# A minibinder against a spider MATH domain

The binder covers a patch made mostly of β-strands on a MATH domain-containing protein from Araneidae. One target strand offers its backbone for hydrogen bonding, a tryptophan and an isoleucine form a hydrophobic surface beside it, and charged side chains lie around them.

Target sequence: MAYIDDQPLPVEIDGENCHEVEFNFTLLDYHDVETVGYTKEHKIKCRTLKTEWSVWLIFQKQDPDISCIINICRTDVKETTVTASFGLTIHNPVNLEFKEIATFPETEVERNWNFKQTVRPVVPAGNAVLLDGGNLSVKFCLKVAGCH

Starting design, 88 residues: MKFESEEELEELMEEIKEALKENGFEELVEKLEAEFEKDKISVVLKDGKQAILFKVDGNPALLFEDENGKNWVLVKEEGKAGFKLVEI

All structures and binding outcomes described here come from computation, not measurement. Each trial mutates the parent, meaning the best design so far, and is compared with it.

## The hydrophobic surface and its border

Trial 1 makes p.Ile52Phe/p.Asp57Phe/p.Val75Met. Binder Ile52 rests on target Thr35, and binder Val75 on target Trp56. Binder Asp57, in a loop, lies against target Tyr38 and hydrogen-bonds to the target backbone at Gly37 and Thr39. Predicted binding is reduced. The model finds no reliable pose, and the effects of the three mutations cannot be separated.

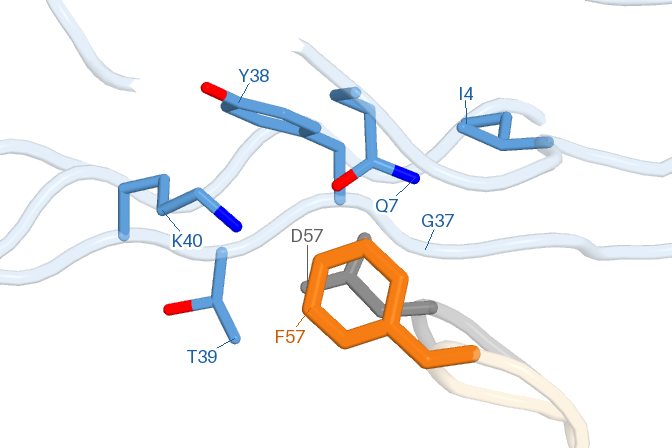
The p.Asp57Phe site, with the old side chain gray, the new one orange, and target Ile4, Gln7, Tyr38 and Thr39 among the blue residues. In every panel, a dashed line is a polar contact in that particular model; some don't hold up in repeat predictions, and the text doesn't count them.

Trial 2, p.Val73Leu, lengthens a side chain on the binder's fifth strand that touches target Trp56. The variant is predicted to bind far worse and cannot be placed with confidence. The fit against the indole ring may require compact, β-branched valine.

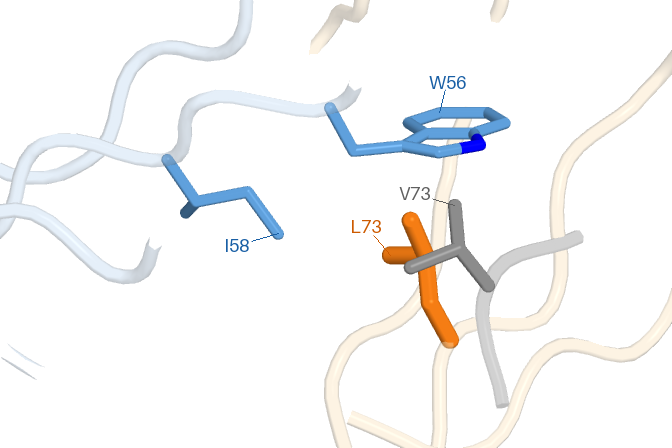
p.Val73Leu beside target Trp56 and Ile58.

In trial 3, p.Phe54Trp enlarges a ring on the binder's third strand that sits against target Thr35, Val36 and Ile58. The calculation strongly disfavors it. No dependable pose emerges, perhaps because tryptophan is too bulky for the site.

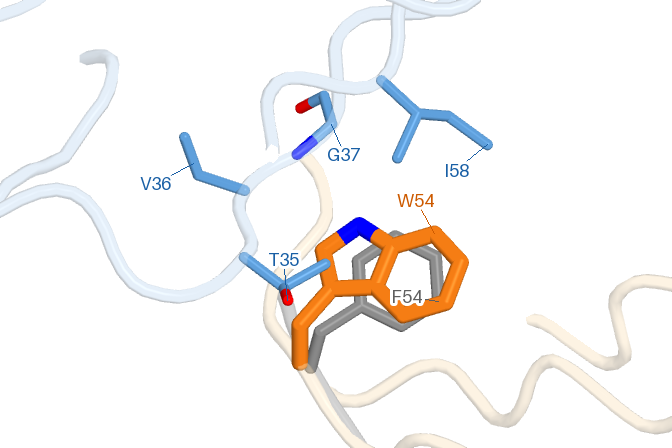
p.Phe54Trp laid onto the parent's pose, with target Thr35, Val36, Gly37 and Ile58.

Trial 4 makes p.Leu63Ile on the fourth strand, where the leucine only grazes target Gln60. Predicted binding is weaker, and the pose is uncertain. So marginal a contact does not explain the loss.

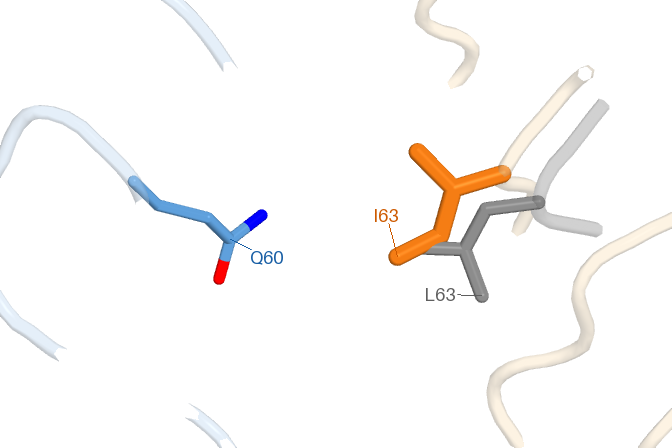
p.Leu63Ile near target Gln60.

Trial 5, p.Phe54Ala, removes the ring that meets target Thr35, Val36 and Ile58. By the model, this variant is less likely to bind. It has no settled pose; a methyl group probably covers too little of the hydrophobic surface.

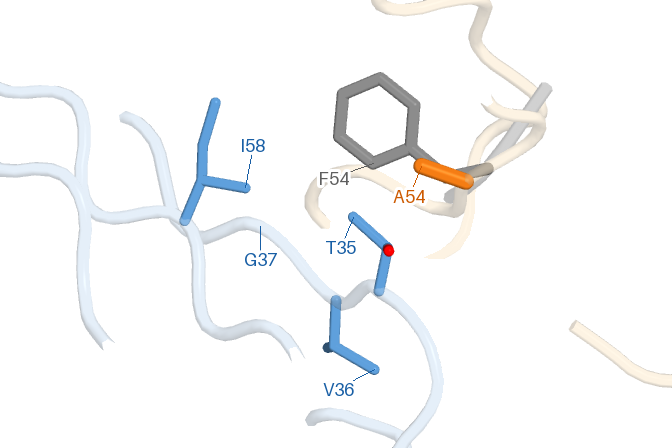
p.Phe54Ala with target Thr35, Val36, Gly37 and Ile58.

Trial 6 introduces p.Ala51Asp at a loop position with no lasting target contact. Predicted binding is reduced, and the binder's placement becomes unreliable. The contacts offer no reason for this.

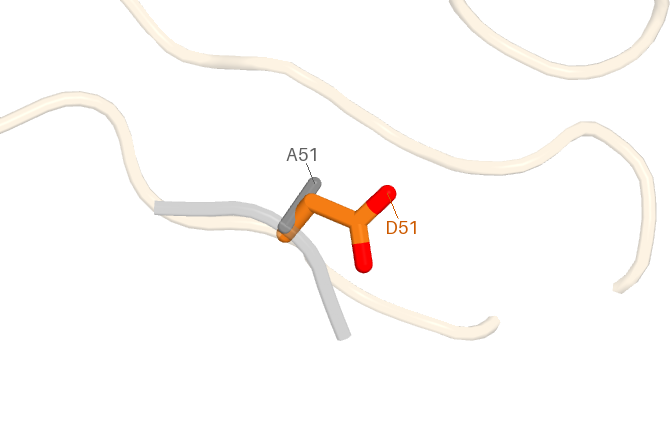
p.Ala51Asp, with no target residue near enough to draw.

## Along the paired strands

Trial 7, p.Phe54Ser, puts a small polar group where the ring contacts target Thr35, Val36 and Ile58. Predicted binding is much weaker, with no convincing complex. Serine likely gives up the packing while bringing a hydroxyl into nonpolar surroundings.

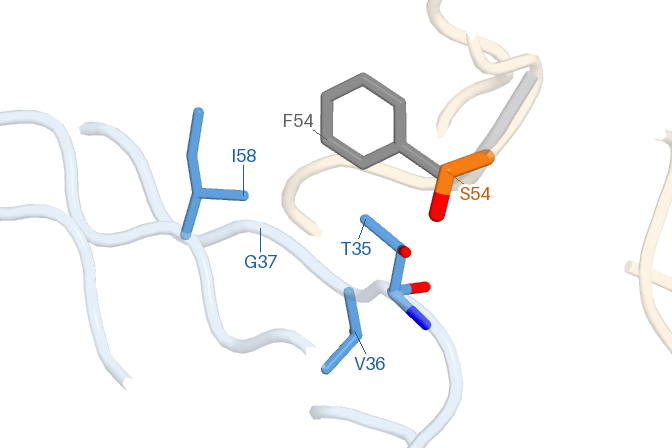
p.Phe54Ser laid onto the parent's pose, with target Thr35, Val36, Gly37 and Ile58.

Trial 8 is p.Val56Asp. This third-strand valine nestles against target Gly37, Tyr38, Thr39 and Trp56. The mutation is strongly disfavored by the calculation, which yields no trustworthy pose. The cost of burying a carboxylate is a plausible cause.

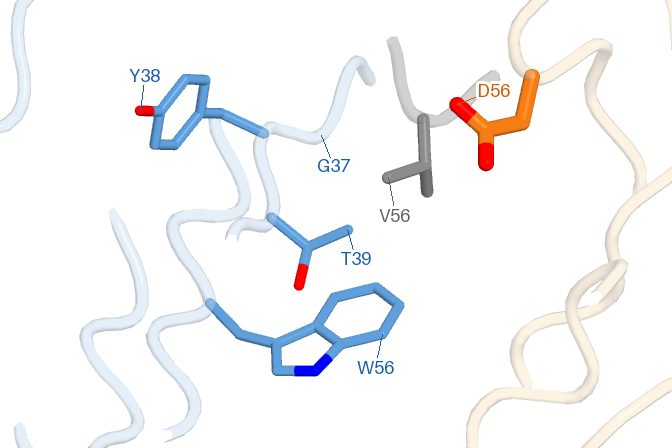
p.Val56Asp laid onto the parent's pose, with target Gly37, Tyr38, Thr39 and Trp56.

Trial 9 makes p.Asp57Gln, replacing the residue that touches target Tyr38 and bonds to the backbone of target Gly37 and Thr39. Predicted binding is greatly improved, and this variant becomes the parent. Glutamine keeps those interactions and also reaches target Asp6, packing against it and forming a hydrogen bond. A longer, neutral amide may suit this spot better than a negative charge near an acidic target residue.

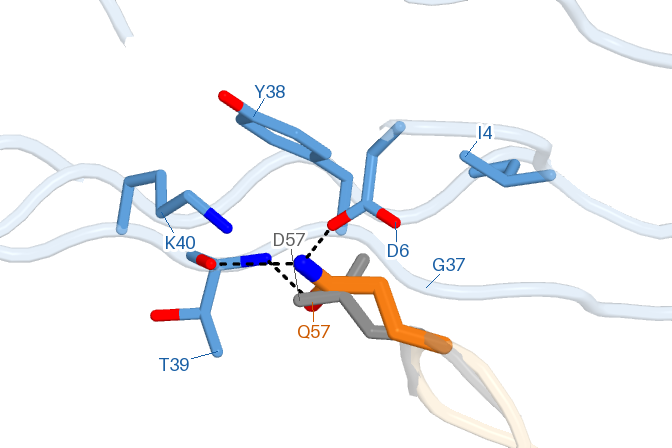
p.Asp57Gln with target Asp6, Gly37, Tyr38 and Thr39.

Trial 10, p.Ile52Leu, changes the branching of a third-strand residue resting on target Thr35. The variant is predicted to bind worse. Leucine keeps that contact, but binder Gln57 loses target Asp6, and a salt bridge between binder Glu87 and target Lys116 disappears. A small shift of the whole binder could account for these distant losses.

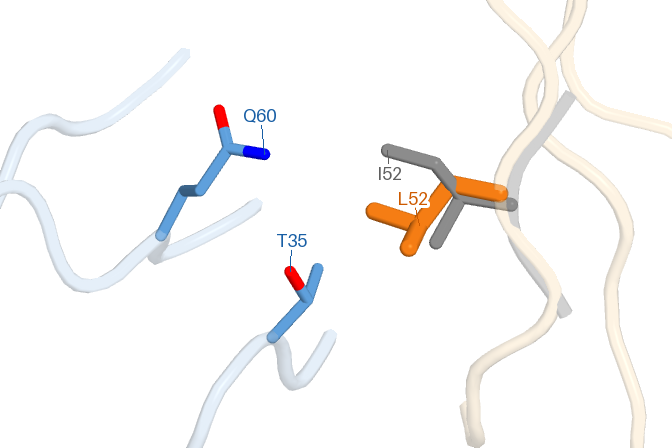
p.Ile52Leu near target Thr35 and Gln60.

In trial 11, p.Phe54Leu swaps the ring on target Thr35, Val36 and Ile58 for an aliphatic side chain. Predicted binding is sharply reduced. Leucine misses target Val36, binder Val56 leaves target Tyr38, and the bridge to target Lys116 is lost, although binder Lys2 gains contact with target Met1. Hydrophobicity alone appears insufficient here.

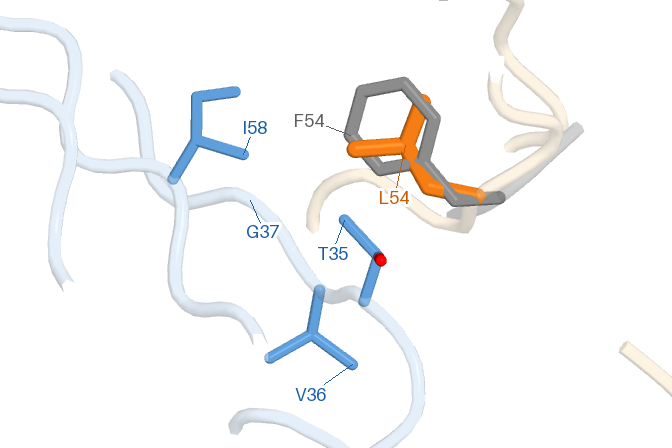
p.Phe54Leu with target Thr35, Val36, Gly37 and Ile58.

Trial 12 makes p.Ile52Thr at the contact with target Thr35. Predicted binding is essentially unchanged, so the parent stays. Threonine preserves the contact, while binder Gln57 again loses target Asp6. This suggests that the bond to that aspartate is not the main source of glutamine's advantage.

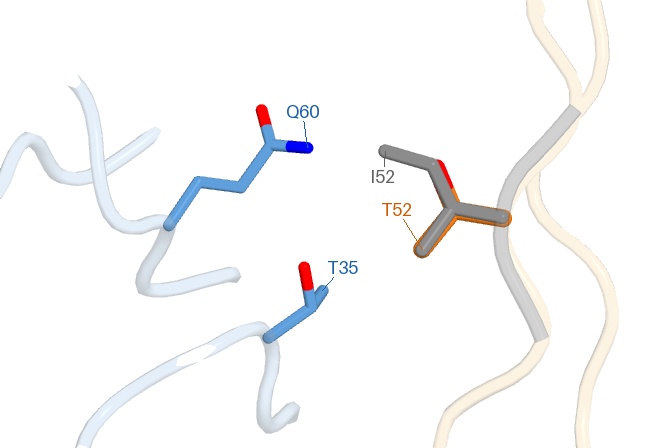
p.Ile52Thr near target Thr35 and Gln60.

Trial 13, p.Lys55Pro, alters a third-strand residue whose backbone hydrogen-bonds to that of target Gly37. The calculation favors it, and it is carried forward. The bond persists, which is possible because proline, though lacking an amide hydrogen, can still accept through its carbonyl. No new contact explains the gain; the ring may hold the backbone in a shape suited to pairing.

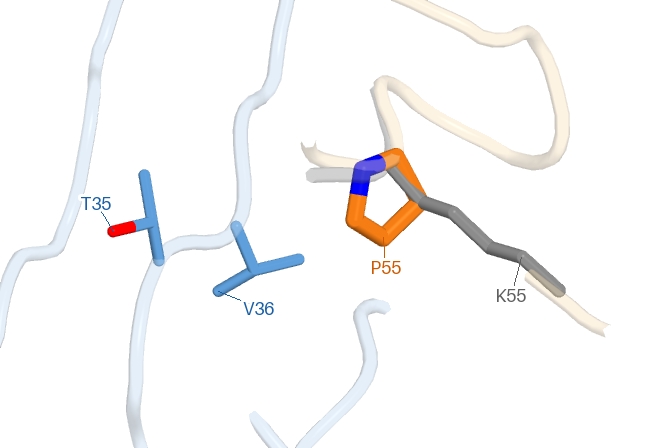
p.Lys55Pro beside target Thr35 and Val36.

## The rim and the tryptophan patch

Trial 14 combines p.Ala51Val/p.Ile52Phe/p.Asn71Asp. Binder Ile52 touches target Thr35, while binder Ala51 and the binder's fifth-strand Asn71 have no steady partner. Predicted binding is stronger, and all three mutations enter the parent. Binder Asp71 forms a salt bridge with target Lys116, binder Phe52 just brushes target Thr35 and Gln60, and binder Val51 still makes no lasting contact. Binder Ile88 loses its packing on target Ile58 and its backbone hydrogen bond to target Lys116. The new charge pair may contribute, but no variant isolates it.

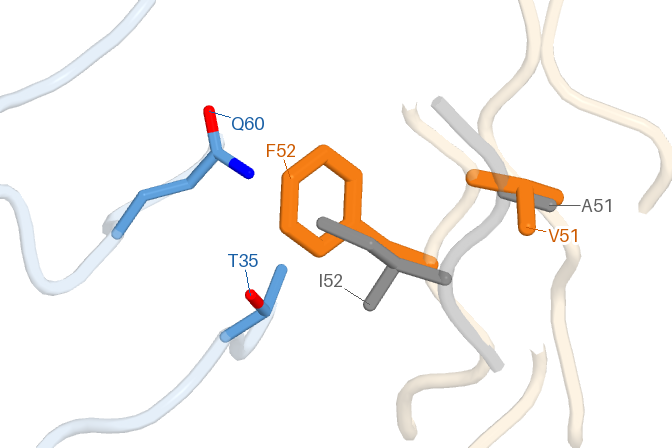
p.Ala51Val/p.Ile52Phe with target Thr35 and Gln60.

Trial 15 combines p.Lys2Gln/p.Val73Phe/p.Lys84Pro. Binder Lys2 lightly touches target Met1, binder Val73 lies on target Trp56, and binder Lys84, on the sixth strand, pairs with target Glu41. By the model, the variant is far less likely to bind, and its pose is unresolved. Crowding at the tryptophan, removal of the salt bridge and distortion of the strand by proline are all possible causes.

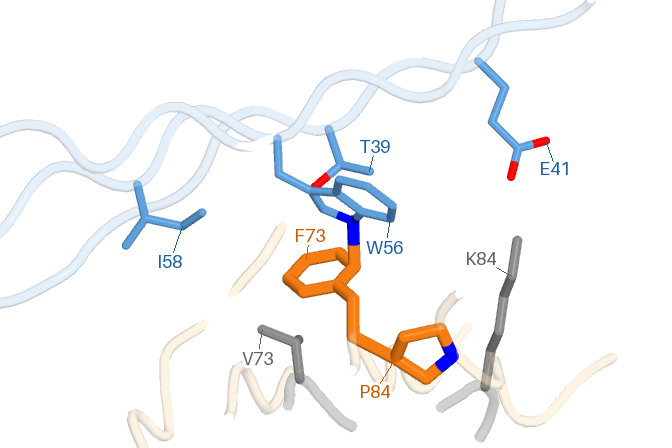
p.Val73Phe/p.Lys84Pro with target Thr39, Glu41, Trp56 and Ile58.

## The binder's third strand and adjoining loop

Trial 16, p.Pro55Lys, restores the original residue at the backbone bond to target Gly37. Predicted binding is reduced. The bond remains, consistent with proline helping through backbone conformation.

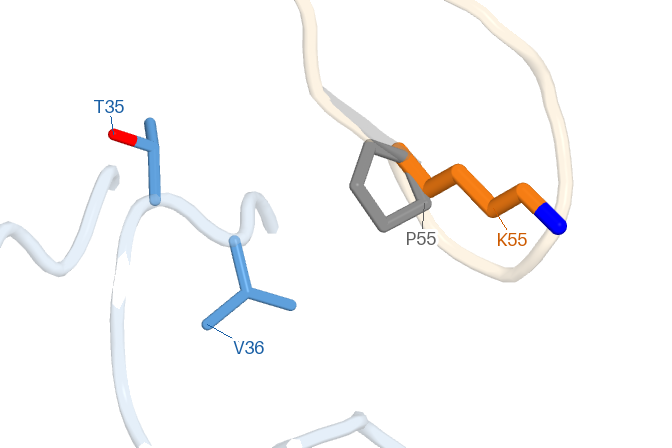
p.Pro55Lys beside target Thr35 and Val36.

Trial 17, p.Gln57Asp, reverts the residue that lies against target Tyr38 and bonds to the backbone of target Thr39. The calculation disfavors it. Aspartate trades both interactions for a hydrogen bond to target Gln7, supporting the idea that the longer, neutral side chain fits better.

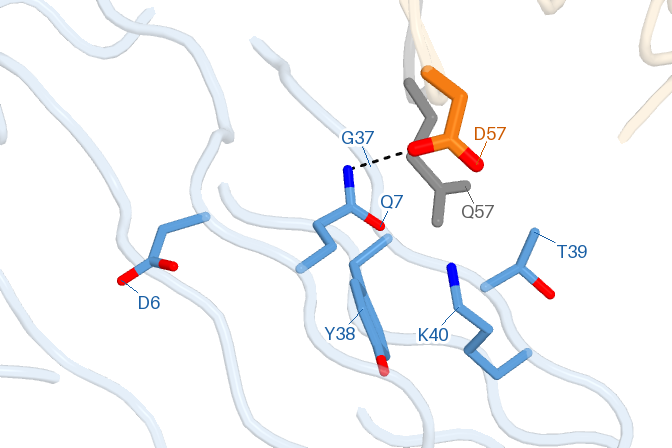
p.Gln57Asp with target Asp6, Gln7, Tyr38 and Thr39.

Trial 18 makes p.Phe54Met, where the ring now covers target Thr35, Val36, Gly37 and Ile58. Predicted binding is weaker. Methionine retains all but the glycine contact, and binder Ile41, Phe52 and Pro55 gain packing on target Glu34, Thr35 and Val36, respectively. These additions apparently cannot make up for a flat, rigid ring.

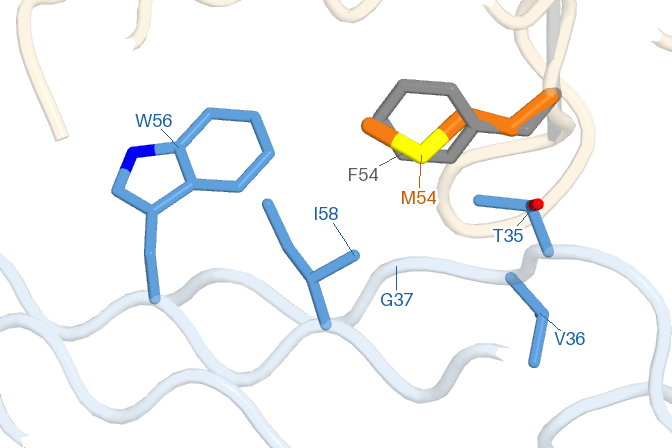
p.Phe54Met with target Thr35, Val36, Gly37, Trp56 and Ile58.

Trial 19, p.Gln57Lys, places a positive charge at the contact with target Tyr38 and Thr39. The variant is predicted to bind worse. Lysine loses both interactions and sits close to target Lys40, where repulsion is likely.

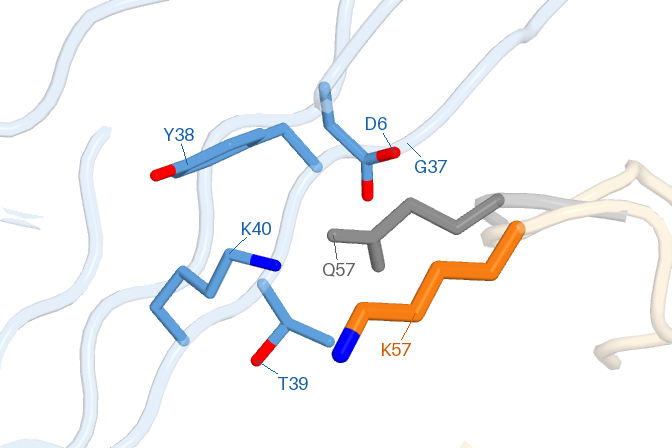
p.Gln57Lys with target Asp6, Tyr38, Thr39 and Lys40.

## The whole interface

The best design is the one from trial 14, carrying p.Ala51Val/p.Ile52Phe/p.Lys55Pro/p.Asp57Gln/p.Asn71Asp. It is predicted to bind far better than the starting design, and its interface is modelled with confidence.

Final sequence: MKFESEEELEELMEEIKEALKENGFEELVEKLEAEFEKDKISVVLKDGKQVFLFPVQGNPALLFEDENGKDWVLVKEEGKAGFKLVEI

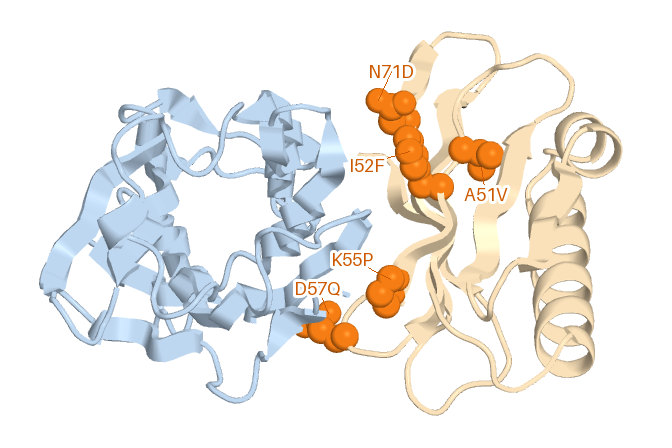
The final complex, with the target pale blue, the binder pale orange, and side chains that differ from the start as orange spheres.

The predictions favor a binder that pairs a strand with the target backbone at Gly37 and covers the neighboring hydrophobic surface. Binder position 54 does best with phenylalanine, ahead of the larger, smaller, aliphatic and polar residues tried. Proline is preferred to lysine at binder position 55, and valine to aspartate at 56. At 57, neutral glutamine beats both aspartate and lysine, perhaps because target Asp6 and Lys40 put both charges nearby.

Binder Val56, Val73, Val75, Val86 and Ile88 cover target Trp56 with β-branched hydrophobic side chains. At the rim, binder Asp71 and Lys84 complement target Lys116 and Glu41, although neither salt bridge is tested alone. Binder position 52 is more tolerant, accepting threonine, though leucine is disfavored. The calculations argue most strongly against replacing binder Phe54, putting an acid at position 56 and enlarging position 73.